Target, the ribosomal silencing factor RsfS from Chlorobiaceae: MKSEHESNEAMVQEIEESELLAQRIAELALEKKCEVVKILDVRGLTSITDFFVIATADSERKAKASADHILDELRTEEGERPLHVEGLDSQHWILLDYVDVVVHLFLPDERRFYDLESLWSDAPTTLVG

Starting nanobody, numbered sequentially rather than by an antibody scheme: QVQLAESGGGLVQPGGSLRLSCSASGGLDDILVVGWYRQAPGKQRELVASIGLRENGPTNYADSVKGRFTISRDNVEKRVYLEMNNLKPEDTAVYYCNAGKDTKLYWGQGTQVTVSS

Modelled complex:
């Protein structure tokens, strides 16, 4: 009884920090009203990262605000800094590279066209909101 | 740093065809997606076609070019092409390729396409 419960708790505690980071980033994107926020688990599919977080911002201003929110909160809460950031000048496709999680903030056209979800259709996908 | 280069632009009559090419200085290895944008004078840059470079990656087109433009990849020459058929004066623009490689985004310098009678 007790050893079975402890084994289950140990299994839960073995959830990767990268998955928790991806979940937190998805929450932050939702706080800024990004749409169709998904987490793609690409572990075993590529060496680029463990997870993609993909979200739609319906304007350049919202894309920038969402990127800034994620950057600010992760630094404050977790001490996390991105390896690099791309796309802040155009704001149509913003990429935040947290090494084990890569965030893609798209305007609607870019999300539909680049269609990373189909590109990675073999990845387990979670719709967060 | 990866550098993207477009080629194949030029002057063509309405109804004509051109094939644009996008190459990357390190080849296409680790490039995940390529998009073709165009920008006409006084207009906003618009995305007209895209291709995912994983096996069976998706292709997508703007409504204004569907049926006339075809995006494709050549695995031997390591290039992405935009084949443009039945060109119209409204297709006149500078065409740019854009690529995502790993976690970085790149733009080419652009190639001019002019469709004039």
């Amino acid at each position: 009884m007790k050893s079975e419960h402890e084994s289950n708790e140990a299994m839960v505690q073995e959830i990767e920090e990268s998955e928790l980071l991806a979940q937190r980033i998805a929450e932050l994107a939702l706080e800024k009203k990004c749409e169709v926020v998904k987490i793609l688990d690409v572990r075993g599919l590529t060496s680029i990262t463990d997870f993609f977080v993909i979200a739609t911002a319906d304007s350049e201003r919202k894309a920038k605000a969402s990127a800034d929110h994620i950057l600010d909160e992760l630094r404050t809460e977790e001490g996390e800094r991105p390896l690099h950031v791309e796309g802040l000048d155009s704001q149509h496709w913003i990429l935040l590279d947290y090494v084990d999680v890569v965030v893609h903030l798209f305007l609607p056209d870019e999300r539909r066209f680049y269609d990373l979800e189909s590109l990675w259709s073999d990845a387990p996908t979670t719709l967060v909101g | 740093q990866v550098q993207l280069a477009e080629s194949g632009g030029g002057l063509v009559q309405p109804g004509g065809s051109l094939r644009l090419s996008c190459s990357a200085s390190g080849g296409l290895d680790d490039i995940l997606v390529v998009g073709w944008y165009r920008q006409a004078p006084g207009k906003q840059r618009e995305l007209v076609a895209s291709i995912g470079l994983r096996e069976n990656g998706p292709t997508n087109y703007a409504d204004s070019v569907k049926g006339r433009f075809t995006i494709s990849r050549d695995n031997v020459e390591k290039r992405v092409y935009l084949e443009m058929n039945n060109l119209k004066p409204e297709d006149t623009a500078v065409y740019y390729c854009n690529a995502g490689k790993d976690t970085k985004l790149y733009w080419g310098q652009g190639t001019q396409v002019t469709v004039s009678s």

The site on RsfS spans strand residues including His84, Glu86, Trp93, Leu95 and Asp97, helical residues including Glu110, Phe113, Tyr114 and Leu119, and loop residues including Ile48, Trp120 and Asp122. All structures and binding outcomes here are computer predictions, not measurements. Each round makes substitutions in the baseline, the best nanobody so far.

Round 1. CDR2 Arg54 forms a salt bridge with target Asp122, hydrogen-bonds to the Leu119 backbone and packs against Leu119 and Trp120. CDR3 Leu105 rests on target Glu86 and Trp93. Is arginine 54 to tyrosine, with leucine 105 to lysine, affinity-enhancing, affinity-reducing or affinity-neutral?

Result: Strongly affinity-reducing, as predicted, with no reliable pose. Tyrosine cannot form the salt bridge and lysine brings charge beside an aromatic ring; either could be responsible.

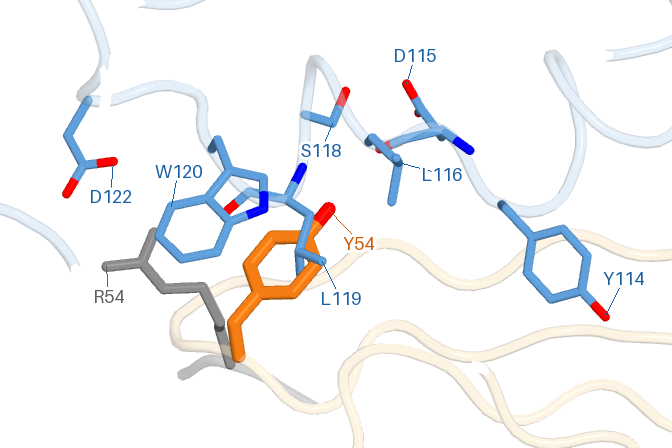
Arginine 54 to tyrosine, overlaid on the baseline pose near target Leu119, Trp120 and Asp122, with the old side chain gray, the new orange and the target blue. Only one of the repeated predictions is pictured each time, with dashes for its possible hydrogen bonds; the text goes by what most predictions agree on, which may be fewer bonds.

Round 2. CDR1 Gly35 grazes target Tyr114, and CDR3 Asp102 grazes target Ile48. What is the expected outcome of glycine 35 to glutamate with aspartate 102 to asparagine?

Result: Probably much weaker binding, and no convincing complex emerges. Glutamate may not fit where glycine sat, though this pair cannot establish that.

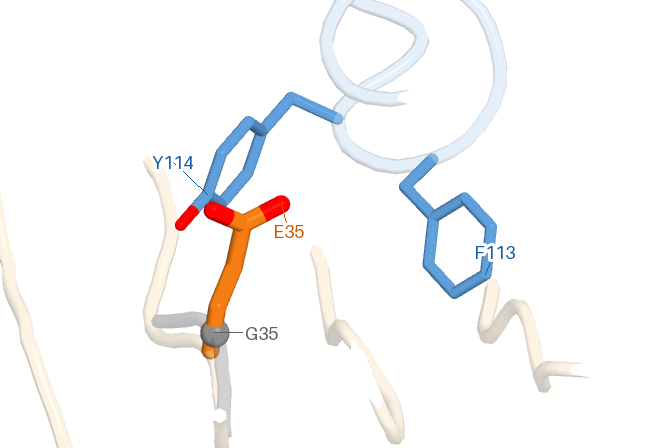
Glycine 35 to glutamate, overlaid on the baseline pose beside target Phe113 and Tyr114.

Round 3. Nanobody Gly35 again offers only slight contact with target Tyr114. Before I order glycine 35 to lysine, does it hurt binding?

Result: Yes, predicted binding suffers badly, and the pose is uncertain. Both charges have now fared poorly here, suggesting a problem of size.

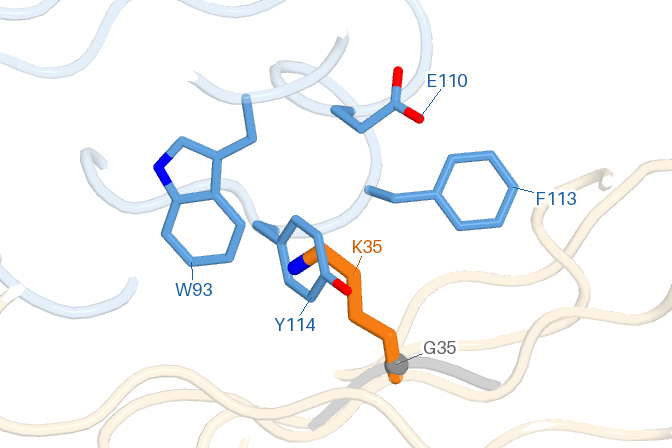
Glycine 35 to lysine, overlaid on the baseline pose among target Trp93, Glu110, Phe113 and Tyr114.

Round 4. Nanobody Arg54 pairs with target Asp122, while CDR2 Pro58 lies against target Asp115, Ser118 and Leu119. How would you categorise arginine 54 to threonine with proline 58 to glutamate?

Result: Sharply affinity-reducing in the model, which cannot place the nanobody reliably. Threonine forfeits the salt bridge, and glutamate may repel target Asp115.

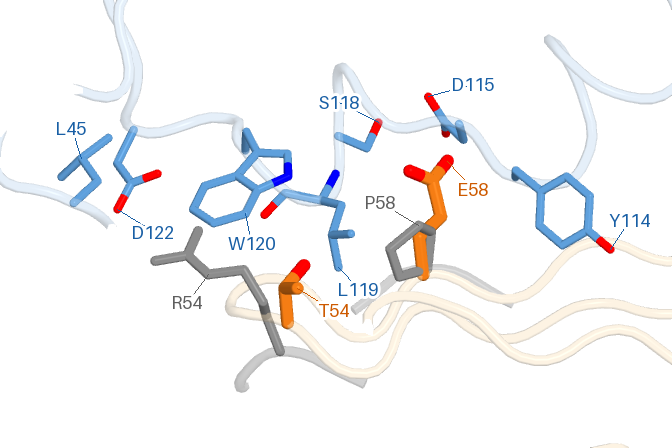
Arginine 54 to threonine and proline 58 to glutamate, overlaid on the baseline pose near target Asp115, Leu119 and Asp122.

Round 5. What is expected from glycine 35 to valine, at the nanobody position that brushes target Tyr114?

Result: Probably greatly diminished binding, without a dependable pose. Even a modest uncharged side chain does poorly, so the space or backbone shape likely requires glycine.

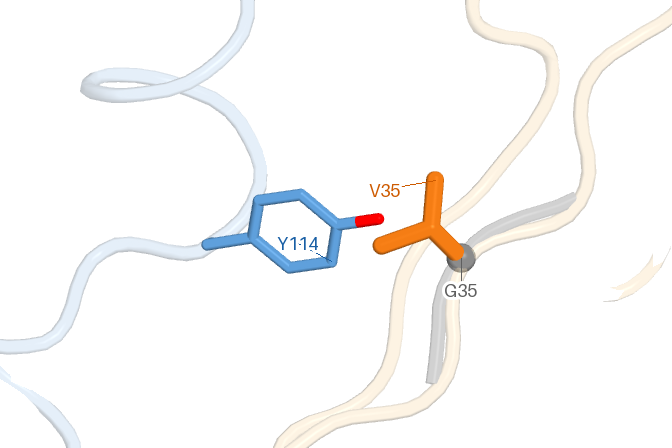
Glycine 35 to valine, overlaid on the baseline pose beside target Tyr114.

Round 6. Nanobody Pro58 contacts target Asp115, Ser118 and Leu119, and CDR3 Asn98 hydrogen-bonds to target Tyr114. Would proline 58 to tyrosine with asparagine 98 to valine hurt binding?

Result: Yes, heavily, by prediction, and no clear docking position remains. Tyrosine may crowd the target, while valine cannot make the side-chain hydrogen bond.

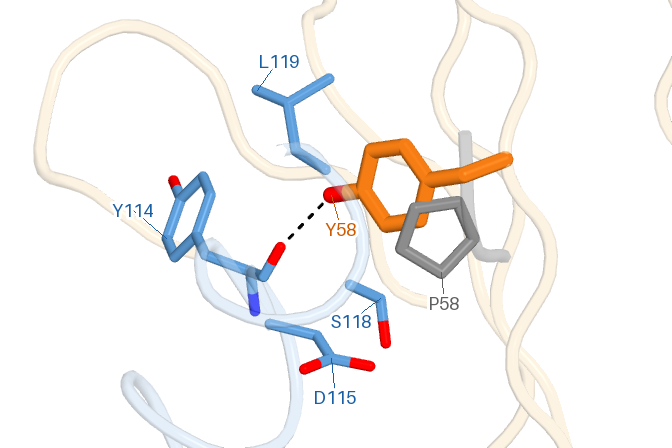
Proline 58 to tyrosine near target Tyr114, Asp115, Ser118 and Leu119.

Round 7. CDR3 Thr103 hydrogen-bonds to target His84 and Asp97, adds a backbone bond to His84, and packs against Leu95, Asp97 and Val102. Which category fits threonine 103 to valine?

Result: Strongly affinity-reducing in the prediction, with no trustworthy pose. Valine has a similar shape but lacks the hydroxyl, whose bonds this baseline seems to need.

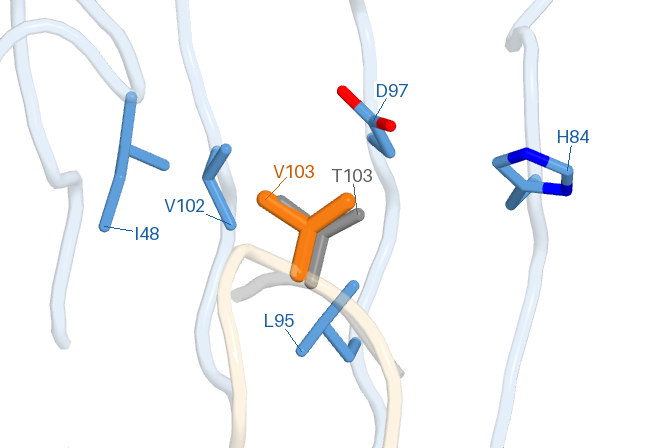
Threonine 103 to valine among target His84, Leu95, Asp97 and Val102.

Round 8. CDR2 Leu53 grazes target Leu119, which nanobody Pro58 also contacts. What should we expect from leucine 53 to glutamate with proline 58 to serine?

Result: Probably far weaker binding, with placement unresolved. Added charge near a hydrophobic residue, or a more flexible loop, could explain it.

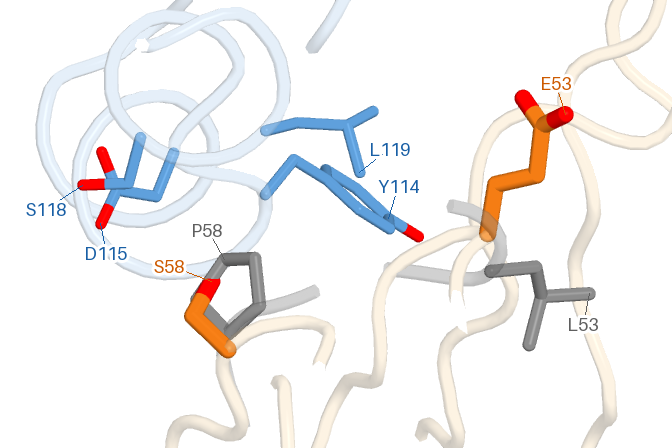
Leucine 53 to glutamate and proline 58 to serine, overlaid on the baseline pose near target Asp115, Ser118 and Leu119.

Round 9. CDR2 Ser50 hydrogen-bonds to the target Phe113 backbone and packs against Phe113 and Tyr114; nanobody Arg54 reaches target Asp122. Before I order serine 50 to alanine with arginine 54 to lysine, will binding suffer?

Result: Yes, severely, in the model, which finds no reliable complex. Lysine keeps the charge but lacks arginine's broad bonding group, and alanine loses a hydroxyl. Either loss might matter.

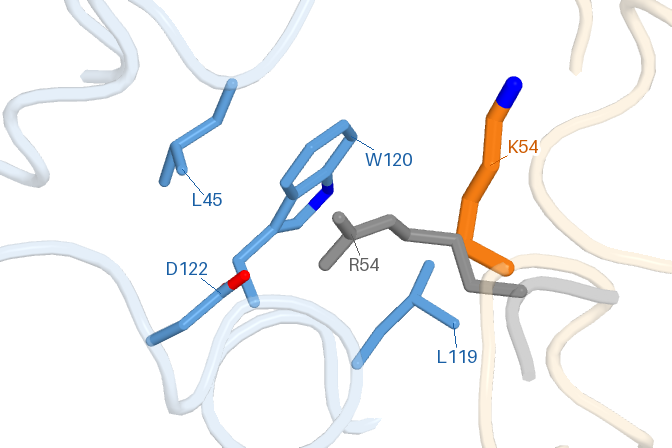
Arginine 54 to lysine, overlaid on the baseline pose near target Leu119, Trp120 and Asp122.

Round 10. Nanobody Leu105 packs against target Glu86 and Trp93. How would you categorise leucine 105 to asparagine?

Result: Predicted to be strongly affinity-reducing, leaving the pose uncertain. A polar amide probably covers the tryptophan ring less well.

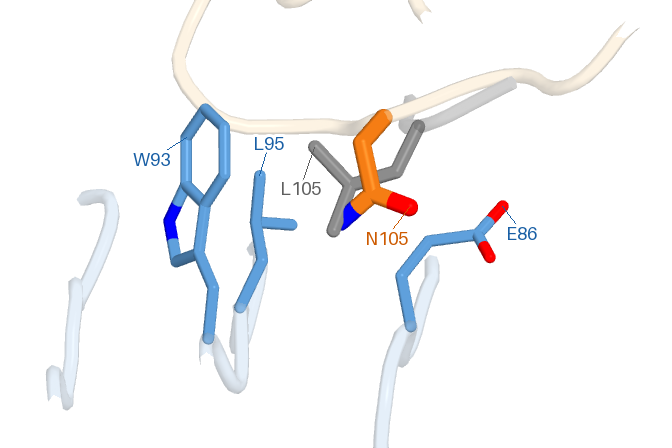
Leucine 105 to asparagine beside target Glu86, Trp93 and Leu95.

Round 11. Nanobody Asn98 bonds to target Tyr114, and nanobody Leu105 touches target Glu86 and Trp93. What is expected from asparagine 98 to valine with leucine 105 to histidine?

Result: Probably much poorer binding. Val98 only grazes target Phe113, His105 lies against target Glu110, Phe113 and Tyr114, and nanobody Val33 leaves target Trp93. The nanobody appears to shift, through either substitution or both.

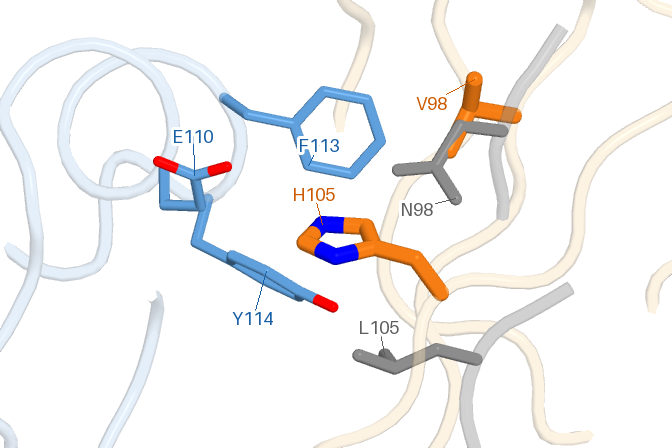
Asparagine 98 to valine and leucine 105 to histidine near target Glu110, Phe113 and Tyr114, with the old nanobody overlaid on the new pose.

Round 12. CDR3 Gly100 skims target Trp93, while nanobody Thr103 bonds to target His84 and Asp97. Does glycine 100 to leucine with threonine 103 to valine hurt binding?

Result: No, it is predicted to help, and this becomes the baseline. Leu100 packs against target Trp93. Val103 loses the hydroxyl's bonds but keeps the backbone bond to target His84 and packs against His84, Leu95, Asp97 and Val102. Framework Tyr37 switches its hydrogen bond from target Glu110 to Tyr114, and nanobody Val33 leaves Trp93. Since valine alone fared badly, leucine's packing likely makes the difference, although leucine is never tested alone.

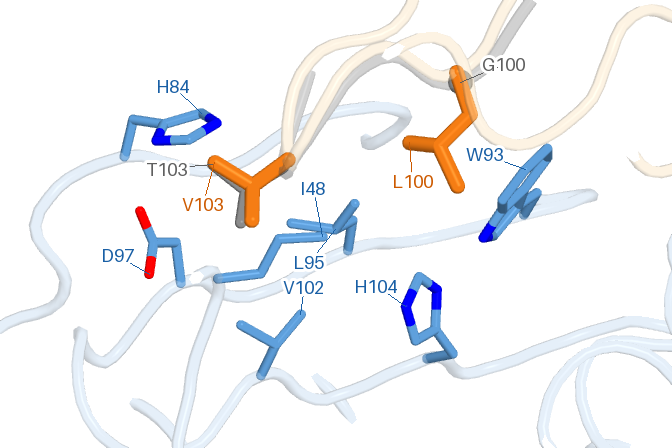
Glycine 100 to leucine and threonine 103 to valine near target His84, Trp93, Leu95 and Asp97.

Round 13. Nanobody Asp102 lightly touches target Ile48. Which category fits aspartate 102 to asparagine?

Result: Affinity-neutral by prediction, so the baseline stands. Asn102 packs against target Ile48, but the charge seems unimportant. This points toward position 35 as the trouble in round 2.

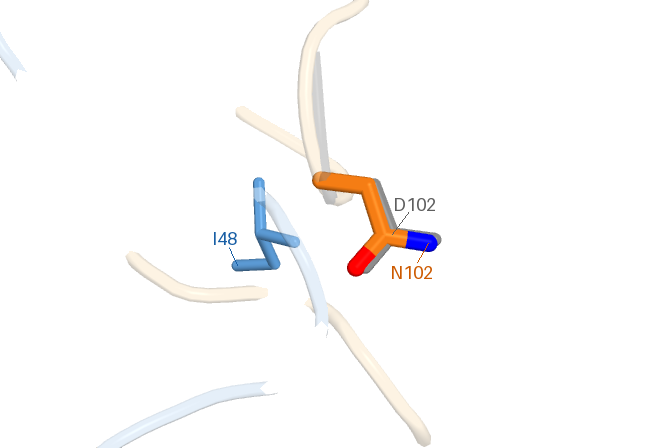
Aspartate 102 to asparagine beside target Ile48.

Round 14. CDR1 Leu32 rests against target Ile48 and Trp120. What is the expected outcome of leucine 32 to phenylalanine?

Result: Probably unchanged binding, and leucine stays. Phe32 keeps both contacts, suggesting that either hydrophobic side chain serves this patch.

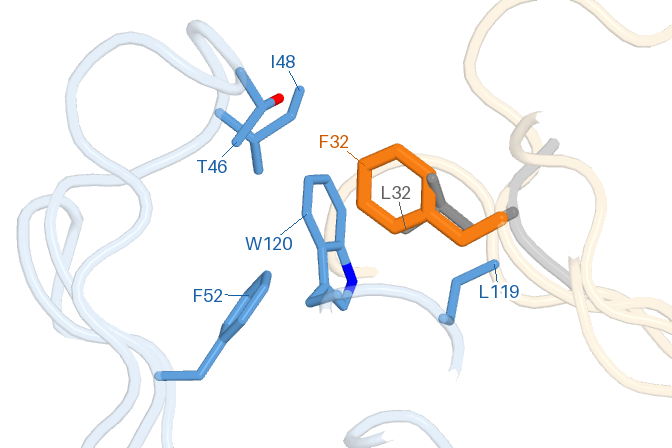
Leucine 32 to phenylalanine near target Ile48, Phe52 and Trp120.

Round 15. Nanobody Leu32 contacts target Ile48 and Trp120, and nanobody Leu53 brushes target Leu119. Before I order leucine 32 to phenylalanine with leucine 53 to isoleucine, does it hurt?

Result: Yes, predicted binding falls sharply. Phe32 holds its contacts, but Ile53 makes no lasting ones. Nanobody Arg54 loses its salt bridge, and Val103 loses target His84. Phenylalanine alone was neutral, implicating isoleucine, whose branching near the backbone may distort CDR2.

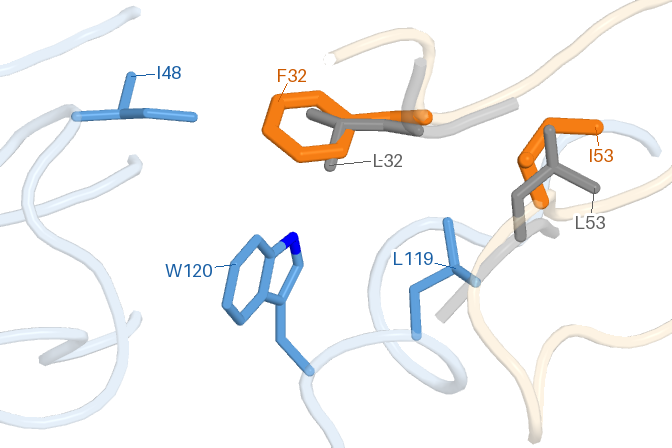
Leucine 32 to phenylalanine and leucine 53 to isoleucine near target Ile48, Leu119 and Trp120.

Round 16. Nanobody Leu32 covers target Ile48 and Trp120, and nanobody Leu100 covers target Trp93. How would you categorise leucine 32 to proline with leucine 100 to lysine?

Result: Strongly affinity-reducing as modelled, with no settled pose. Proline may bend CDR1, and lysine puts charge at a hydrophobic contact; their effects cannot be separated.

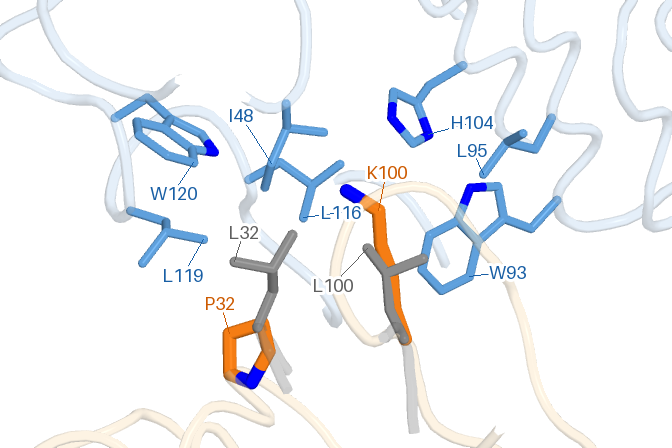
Leucine 32 to proline and leucine 100 to lysine near target Ile48, Trp93 and Trp120.

Round 17. In the current baseline, nanobody Leu105 packs against target Trp93. What is expected from leucine 105 to isoleucine?

Result: Probably improved binding, making this the baseline. Ile105 reaches target Glu86, Trp93 and Leu95, taking over the Leu95 contact from nanobody Val103. Framework Asn60 gains a hydrogen bond to target Asp115. Isoleucine's shape apparently fits these strands better while staying hydrophobic.

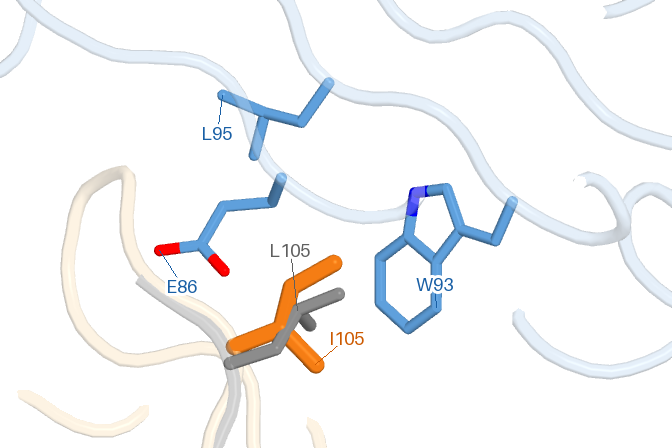
Leucine 105 to isoleucine beside target Glu86, Trp93 and Leu95.

Round 18. Nanobody Arg54 still engages target Leu119, Trp120 and Asp122. Would arginine 54 to glycine hurt binding?

Result: Yes, greatly, according to the prediction, and no credible pose remains. This lone substitution supports arginine as an anchor, consistent with every earlier replacement.

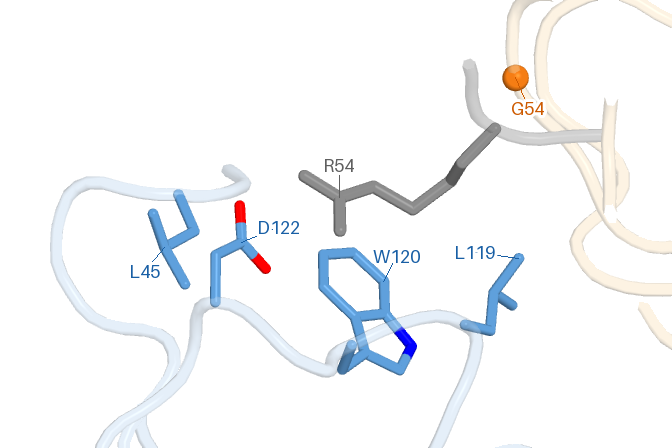
Arginine 54 to glycine, overlaid on the baseline pose near target Leu119, Trp120 and Asp122.

The best design comes from round 17 and carries glycine 100 to leucine, threonine 103 to valine and leucine 105 to isoleucine. Its interface is confidently modelled, and its predicted binding is far better than the starting nanobody's.

Final sequence: QVQLAESGGGLVQPGGSLRLSCSASGGLDDILVVGWYRQAPGKQRELVASIGLRENGPTNYADSVKGRFTISRDNVEKRVYLEMNNLKPEDTAVYYCNALKDVKIYWGQGTQVTVSS

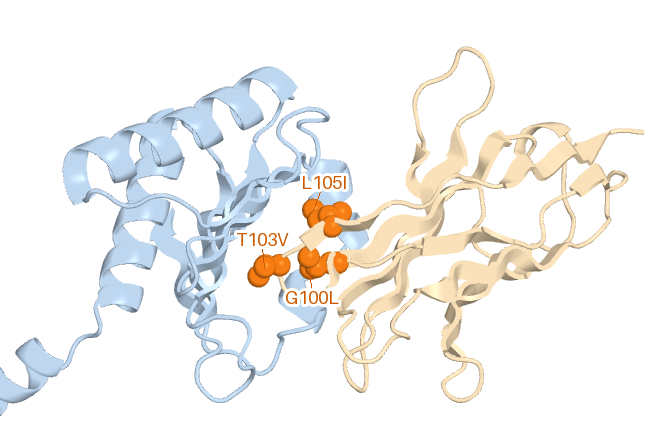
The final complex, with the target pale blue, the nanobody pale orange and the changed side chains as orange spheres.

For this target, the predictions favor aliphatic side chains around its Trp93, supplied by nanobody Leu100 and Ile105. Valine at nanobody position 103 is supported only alongside Leu100. They favor nanobody Arg54 against target Leu119, Trp120 and Asp122, and leucine or phenylalanine at nanobody position 32 against target Ile48 and Trp120.

Around target Phe113 and Tyr114, the favored design has hydrogen bonds from nanobody Tyr37, Ser50, Asn60 and Asn98, with Pro58 packing nearby, though none is tested singly. Nanobody position 102 accepts aspartate or asparagine. The predictions argue against side chains at Gly35, polar residues at 105, and replacing Arg54 or, less certainly, Leu53.